A binder for this site on an ArsR family bacterial regulatory protein from Actinomycetes has to cover a chemically mixed surface. Small valine and alanine side chains lie among serines, glutamines and charged residues, spread over helices, strands and loops, and any polar group that loses its water needs a new partner. All structures here are computed rather than measured, and every effect described rests on how a structure prediction model scores the interface.

The target sequence is: MTMNQQGCVPGTGAAEALFRSLSDGTRLAIVRRLAEGEARVSDLVERLGSAQSTISAHVACLRDCGLVEGRPEGRQVFYRLARPELLDLLASAERLLEATGEAVALCPEYGVATVHE

The starting design, a minibinder of 90 residues, is: HLSKKEEMEIRLEYMKEKEEQLQELLDKDKANGASEEDIENTEFLLQLVKDFVKMAQEFIEAIDNGEEVDNEPMLVAFFRILKDEANEVL

Co-folded model of the target and the binder:
Amino acid sequence: MTMNQQGCVPGTGAAEALFRSLSDGTRLAIVRRLAEGEARVSDLVERLGSAQSTISAHVACLRDCGLVEGRPEGRQVFYRLARPELLDLLASAERLLEATGEAVALCPEYGVATVHE
Amino acid sequence: HLSKKEEMEIRLEYMKEKEEQLQELLDKDKANGASEEDIENTEFLLQLVKDFVKMAQEFIEAIDNGEEVDNEPMLVAFFRILKDEANEVL
């Protein structure tokens, strides 16, 4: 019996795997660029400016997680978001981060740190 | 049951072979007047493969020197996408 029998275990395990996959700034930037349309790795490198190997590795990780898929065409591969629902998730996450960022800026630790009496 | 070093050596040999094949393809494409897009795409992939070869060699050297390495998952992911893209070209 294998620990990872046929991928995702229902419940929080699958959710944890999803957010772990999205937990990198470069990876998020790649996903955001792919939300605008499909791209080759070379297009991602030109847009994002990160090292070519780093972007390639992140695309591979996203593909292995099922969030990105490649479409071969001639001698090149165009990558795209495999799940249109991911766009909605990212939009919601951005709204949450905007709200959380404002809340964090008002958080007691920050206010306490500025008290100088 | 292969060590991290032995697994990376296998990946390194695989990509050294792909590097040679891509260089040969690129040379033929330039001589035969392949499209600029095909040449540019092959050149880009060849550079990525060269980057992998360098990084894999450094990984193996670090292990030989008793250094801790933490980039194995990234190198493996990089290998997998390069393998698939090279198969589309070659």
């Amino acid at each position: 019996m294998t620990m990872n029998q046929q991928g995702c275990v229902p419940g929080t395990g699958a959710a944890e795997a999803l957010f772990r996959s999205l937990s990198d700034g470069t990876r998020l930037a790649i996903v955001r660029r792919l939300a605008e349309g499909e791209a080759r790795v070379s297009d991602l490198v030109e847009r994002l400016g990160s090292a070519q190997s780093t972007i390639s590795a992140h695309v591979a990780c996203l593909r292995d997680c099922g969030l990105v898929e490649g479409r071969p065409e001639g001698r090149q591969v165009f990558y795209r978001l495999a799940r249109p629902e991911l766009l909605d998730l990212l939009a919601s996450a951005e709204r949450l981060l905007e709200a959380t960022g404002e809340a964090v800026a008002l958080c007691p630790e920050y206010g306490v740190a500025t008290v100088h009496e | 049951h292969l060590s991290k070093k032995e697994e990376m050596e296998i990946r390194l040999e695989y990509m050294k072979e792909k590097e040679e094949q891509l260089q040969e393809l690129l040379d033929k494409d330039k001589a035969n007047g392949a499209s600029e897009e095909d040449i540019e795409n092959t050149e880009f992939l060849l550079q990525l493969v060269k980057d992998f070869v360098k990084m894999a060699q450094e990984f193996i050297e670090a292990i030989d020197n008793g250094e801790e390495v933490d980039n194995e998952p990234m190198l493996v992911a990089f290998f997998r996408i390069l393998k698939d893209e090279a198969n589309e070209v070659l």

Each mutant is made from, and compared with, the best design so far, called the template. The starting design is the first template.

The swap N41K, in binder helix 2, greatly reduces predicted binding. The template's asparagine hydrogen-bonds to target loop residues R40 and Q76. The mutant cannot be placed reliably, so its contacts are unknown, but lysine probably loses these bonds and brings a positive charge close to an arginine.

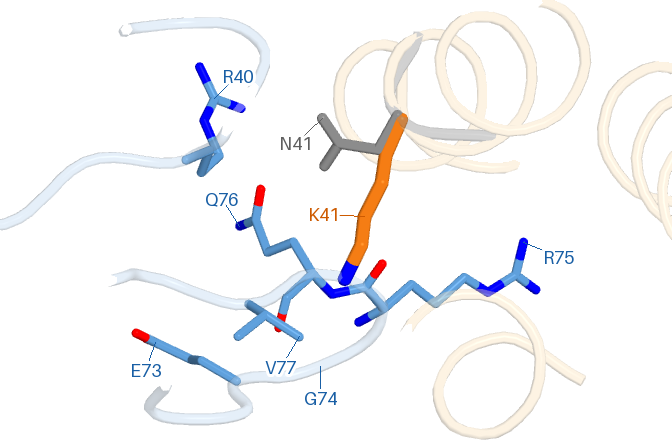
N41K overlaid on the template's pose near target R40 and Q76, with the old side chain in gray, the new one in orange and target residues in blue. Dashes in these pictures mark polar contacts in a single prediction; the text counts only contacts that most of the models share.

With D29Y, in helix 1, the modelled interaction gets weaker. The aspartate forms a salt bridge with target R75, which a neutral tyrosine cannot reproduce. Loss of that charge pair is the likely cause, although the mutant's pose is uncertain.

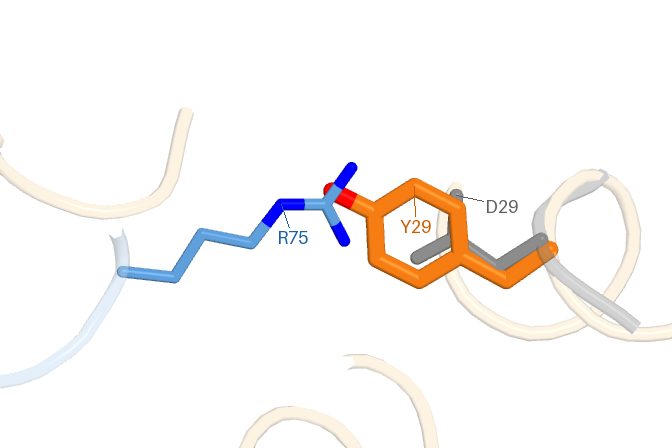
D29Y overlaid on the template's pose beside target R75.

D38A, in helix 2, is strongly disfavored by the calculation. This aspartate also lies against target R75, though without a salt bridge. No dependable complex emerges, but alanine presumably gives up both the contact and a helpful negative charge near the arginine.

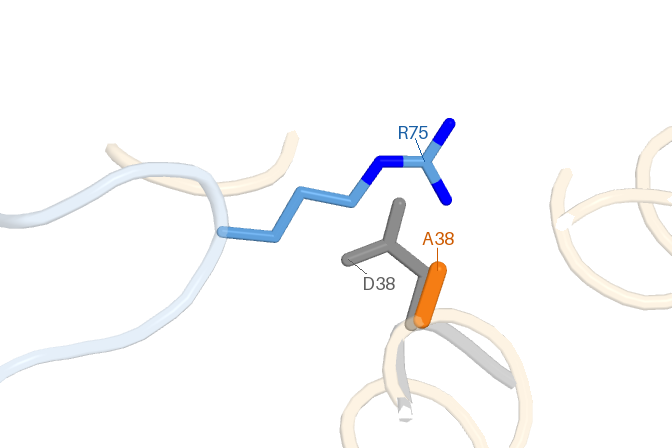
D38A and target R75, shown in the template's pose.

Together, L48D and E88Y are predicted to impair binding severely. In the template, L48 on helix 2 touches target Q52, while E88 on helix 3 rests against target P72 and V77. One swap adds a charge and the other trades a charge for a bulky ring. With both made at once and the new pose unresolved, neither can be singled out.

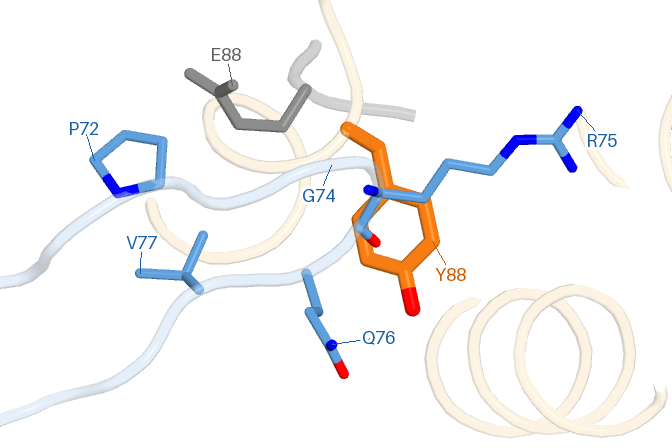
E88Y overlaid on the template's pose near target P72 and V77.

Predicted binding falls sharply with D38Q. Glutamine keeps a polar group at the position facing target R75, but is longer and neutral, and its placement is uncertain. Taken with the alanine result, this suggests that the charge or short reach of aspartate matters more than polarity alone.

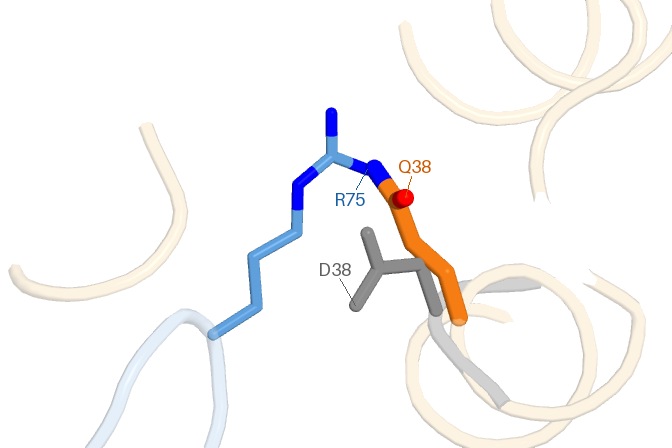
D38Q superimposed on the template's pose beside target R75.

The pair F44V and E85D makes the modelled interaction much weaker. Binder F44, on helix 2, covers target V41, S42 and Q52, and binder E85, on helix 3, lies against target Y79 and hydrogen-bonds to it. Both replacements are shorter and may fall short of these partners, but there is no trustworthy pose, and their effects cannot be separated.

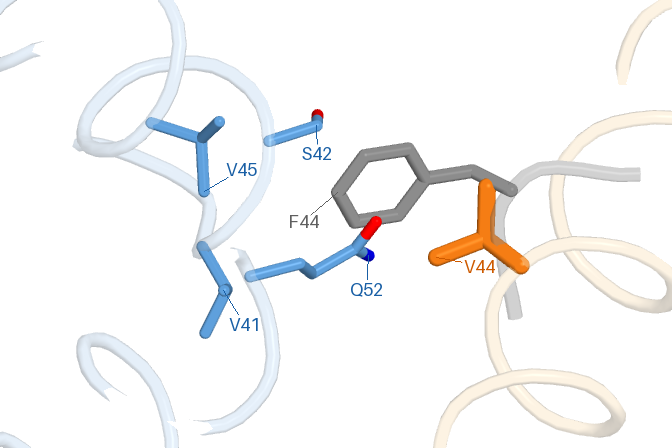
F44V with target V41, S42, V45 and Q52.

Combining N41Y and T42W greatly reduces predicted binding. Binder N41 bonds to target R40 and Q76, whereas its neighbor T42 only grazes target R75. Two large rings could crowd this loop region and disrupt those bonds, although the calculation yields no reliable arrangement to check.

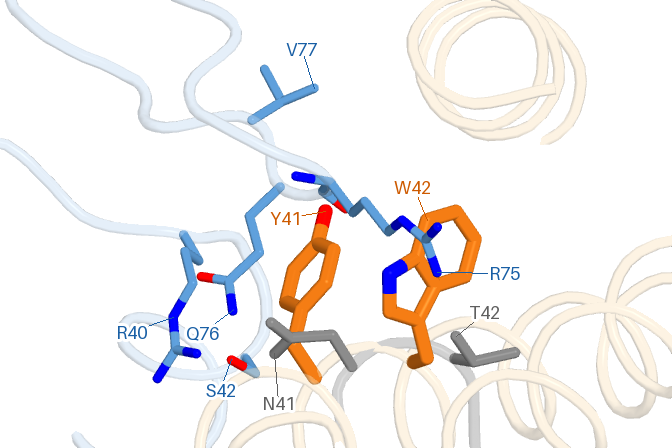
N41Y and T42W near target R40, R75 and Q76.

F78V, in helix 3, is disfavored by the calculation. The phenylalanine lies across S53 and S56 on a target helix. The mutant's contacts are uncertain, but a small, branched valine would plausibly cover less of that surface than a flat ring does.

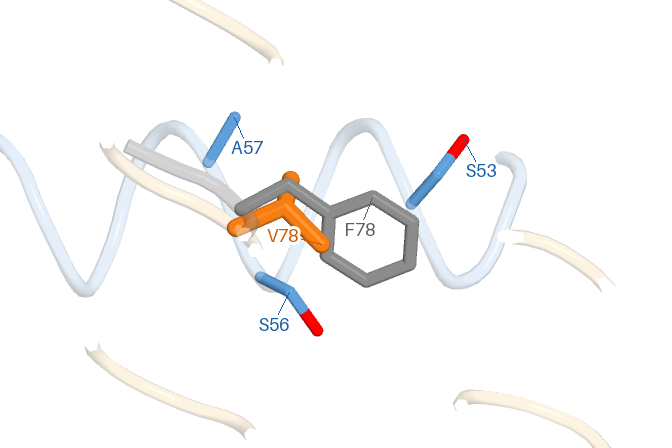
F78V facing target S53, S56 and A57.

When I81P and E85W are made together, the modelled interaction gets far weaker. Binder I81, in helix 3, sits among target S56, V59, A60 and Y79. Proline tends to distort a helix, and tryptophan removes the carboxylate that bonds to Y79. Either could account for the loss, and the mutant has no well-defined pose.

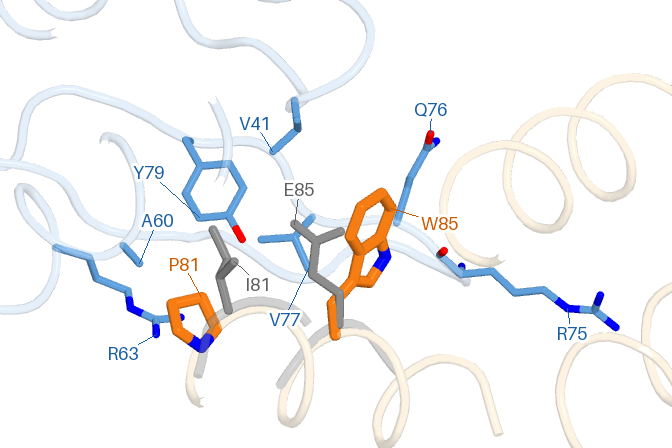
I81P and E85W overlaid on the template's pose near target A60, V77 and Y79.

F44L with I81A is predicted to impair binding greatly. Both swaps keep hydrophobic character but remove volume, one opposite target V41 and the other opposite target V59 and A60. Poorer filling of these patches is a reasonable inference, though the complex is not reliably modelled and neither swap is tested alone.

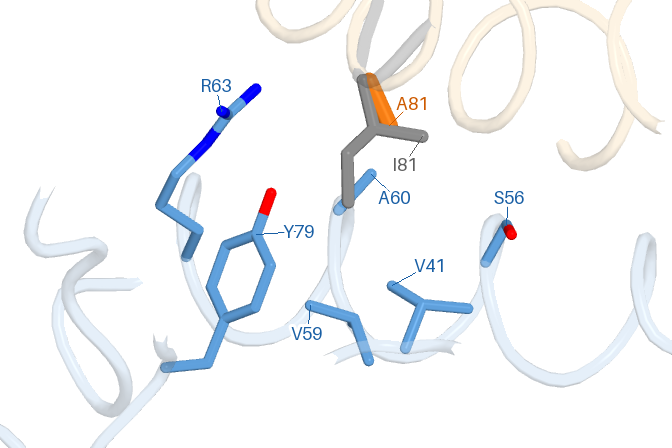
I81A overlaid on the template's pose near target V59, A60 and Y79.

With I81M, predicted binding is greatly improved. Methionine keeps the contacts with target S56, V59, A60 and Y79 and also reaches R63, so its longer, unbranched chain appears to fit this patch better. Elsewhere, binder N41 gains contact with target R75, binder L48 meets target S56, and binder D51 hydrogen-bonds to target Q52. Binder M55 and A77 lose their respective contacts with target S53 and A57. This mutant becomes the template.

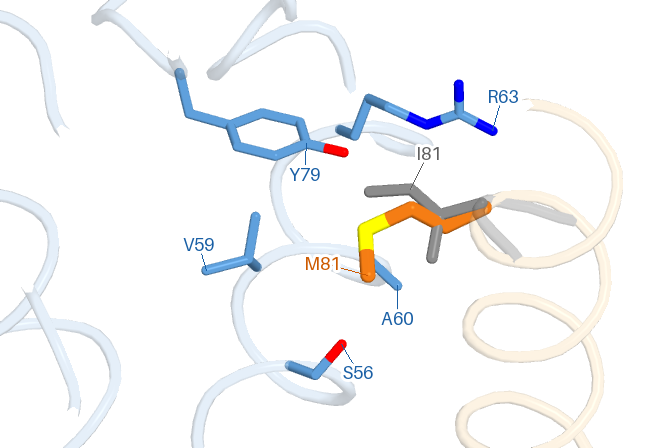
I81M among target S56, V59, A60, R63 and Y79, with the old binder overlaid on the new pose.

On this template, N41W reduces predicted binding. Tryptophan still touches target R75 and Q76, but the asparagine's hydrogen bond to Q76 gives way to one with the R75 backbone. In line with the lysine and tyrosine mutants, a compact amide seems to suit this loop better than a larger side chain, and N41 is retained.

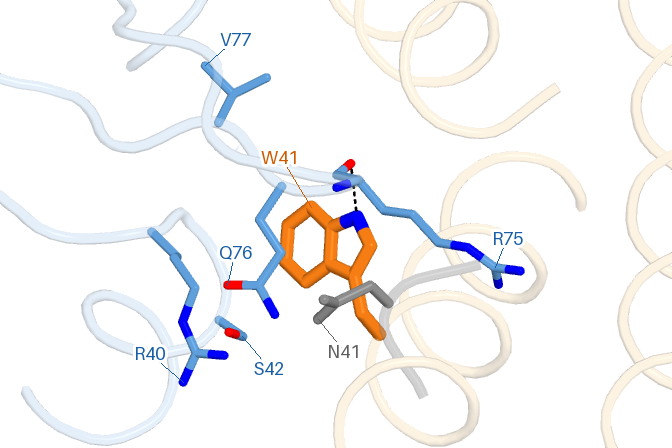
N41W beside target R40, R75 and Q76.

The modelled interaction gets weaker with D84E, in helix 3. Both acids form a salt bridge with target R63, so the contacts do not explain the difference. The longer glutamate may simply be more costly to hold in place.

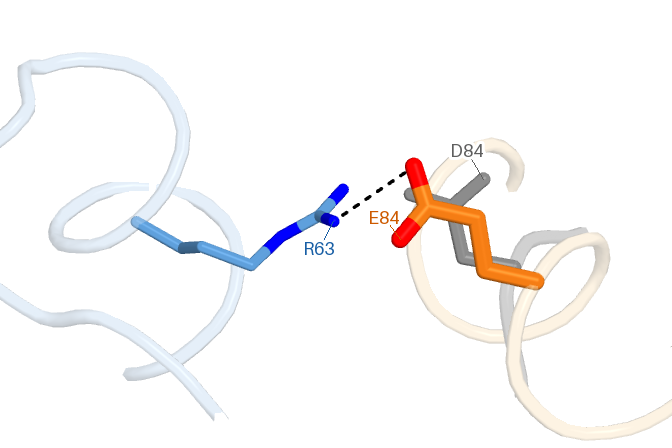
D84E opposite target R63.

The combination of L48D and E88Q is favored by the calculation. Where leucine only touched target Q52 and S56, D48 hydrogen-bonds to both. Q88 keeps the contact with target P72 and adds hydrogen bonds to the backbone of G74 and Q76, plausibly because an amide can donate where a carboxylate only accepts. Binder F44 also gains contact with target V45 and bonds through its own backbone to Q52. The bond from binder D51 to Q52 is lost, as are contacts of binder M74 with target H58 and binder F78 with target S53.

Neither swap can take sole credit, and both are carried into the new template. L48D was also part of a strongly disfavored mutant, with E88Y and without M81, which shows how little a pair's outcome may say about one member.

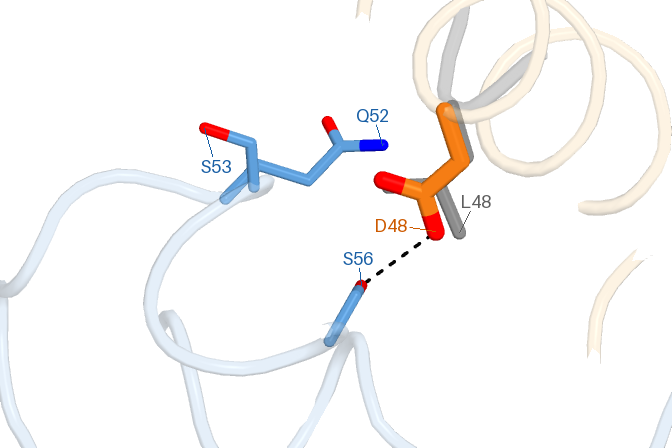
L48D with target Q52, S53 and S56.

M74G, in helix 3, leaves predicted binding essentially unchanged. Methionine touches target A57 and C61, whereas glycine makes only marginal contact with C61. The methionine's contacts therefore seem to contribute little, and the template stays as it is.

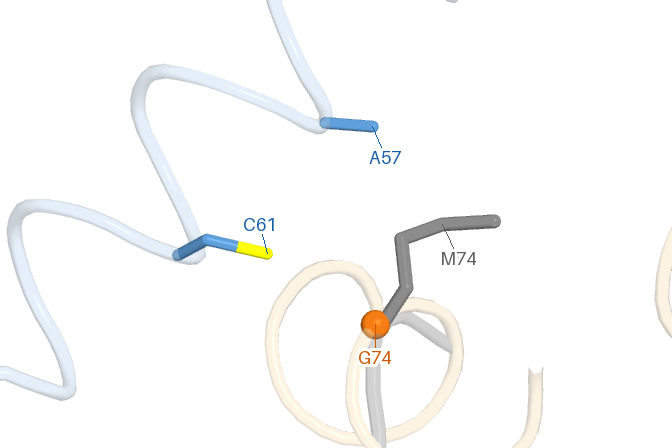
M74G near target A57 and C61.

F78H is neither clearly favored nor disfavored by the calculation. Histidine lies against target S56 and A57, as phenylalanine does. Binder M74 regains target H58, while binder F44 loses target V45 and binder D48 loses its hydrogen bond to target Q52. Compared with valine on the earlier template, this suggests that a flat ring matters more here than hydrophobicity. The swap is not carried forward.

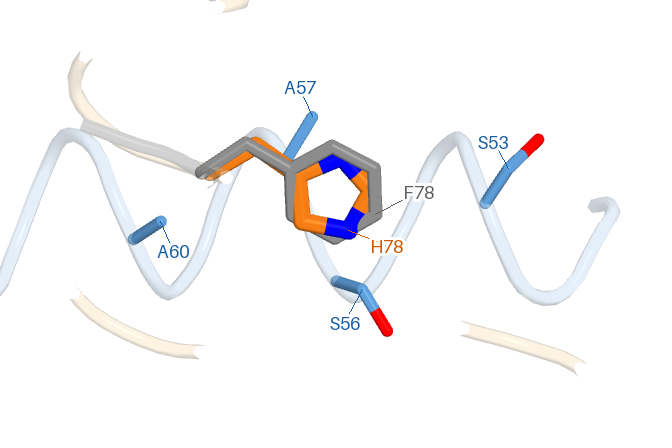
F78H facing target S53, S56, A57 and A60.

The best design overall carries I81M, L48D and E88Q. Its predicted binding is greatly improved over the start, and its interface is modelled with confidence.

Its sequence is: HLSKKEEMEIRLEYMKEKEEQLQELLDKDKANGASEEDIENTEFLLQDVKDFVKMAQEFIEAIDNGEEVDNEPMLVAFFRMLKDEANQVL

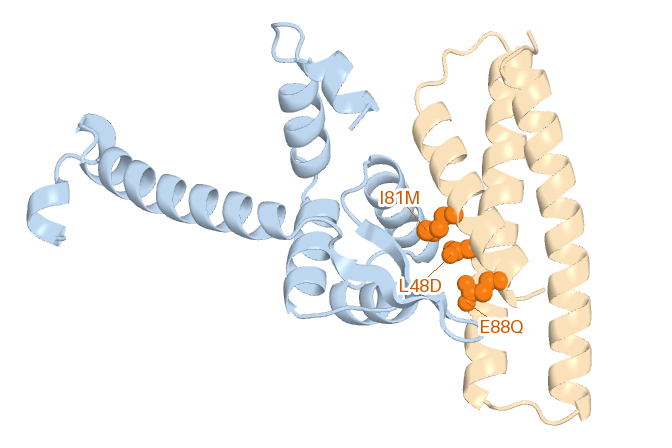
The final complex, with the target in pale blue, the binder in pale orange and the side chains from L48D, I81M and E88Q as orange spheres.

The predictions favor a binder that surrounds a few hydrophobic contacts with closely matched polar groups. Binder position 81 is best served by a long, flexible methionine against target V59, A60, R63 and Y79. Phenylalanine at 44 covers target V41 and V45, and a ring at 78, either phenylalanine or histidine, covers target S56 and A57. Opposite the target's arginines, the calculation prefers aspartates, at binder positions 29 and 38 for R75 and at 84 for R63, and it prefers a small amide at 41 beside target Q76. Aspartate at 48 and glutamine at 88 are favored as a pair, bonding to target Q52 and S56 and to the backbone of G74 and Q76.

Binder position 74 appears to need no side chain. Elsewhere, the predictions argue against removing the acids near target R75, enlarging binder residue 41, lengthening 84 or replacing the ring at 78 with valine. On the less direct evidence of paired swaps, they also disfavor shrinking 44 or 81, putting proline at 81, changing the glutamate at 85, and placing bulky aromatic side chains at 42 or 88.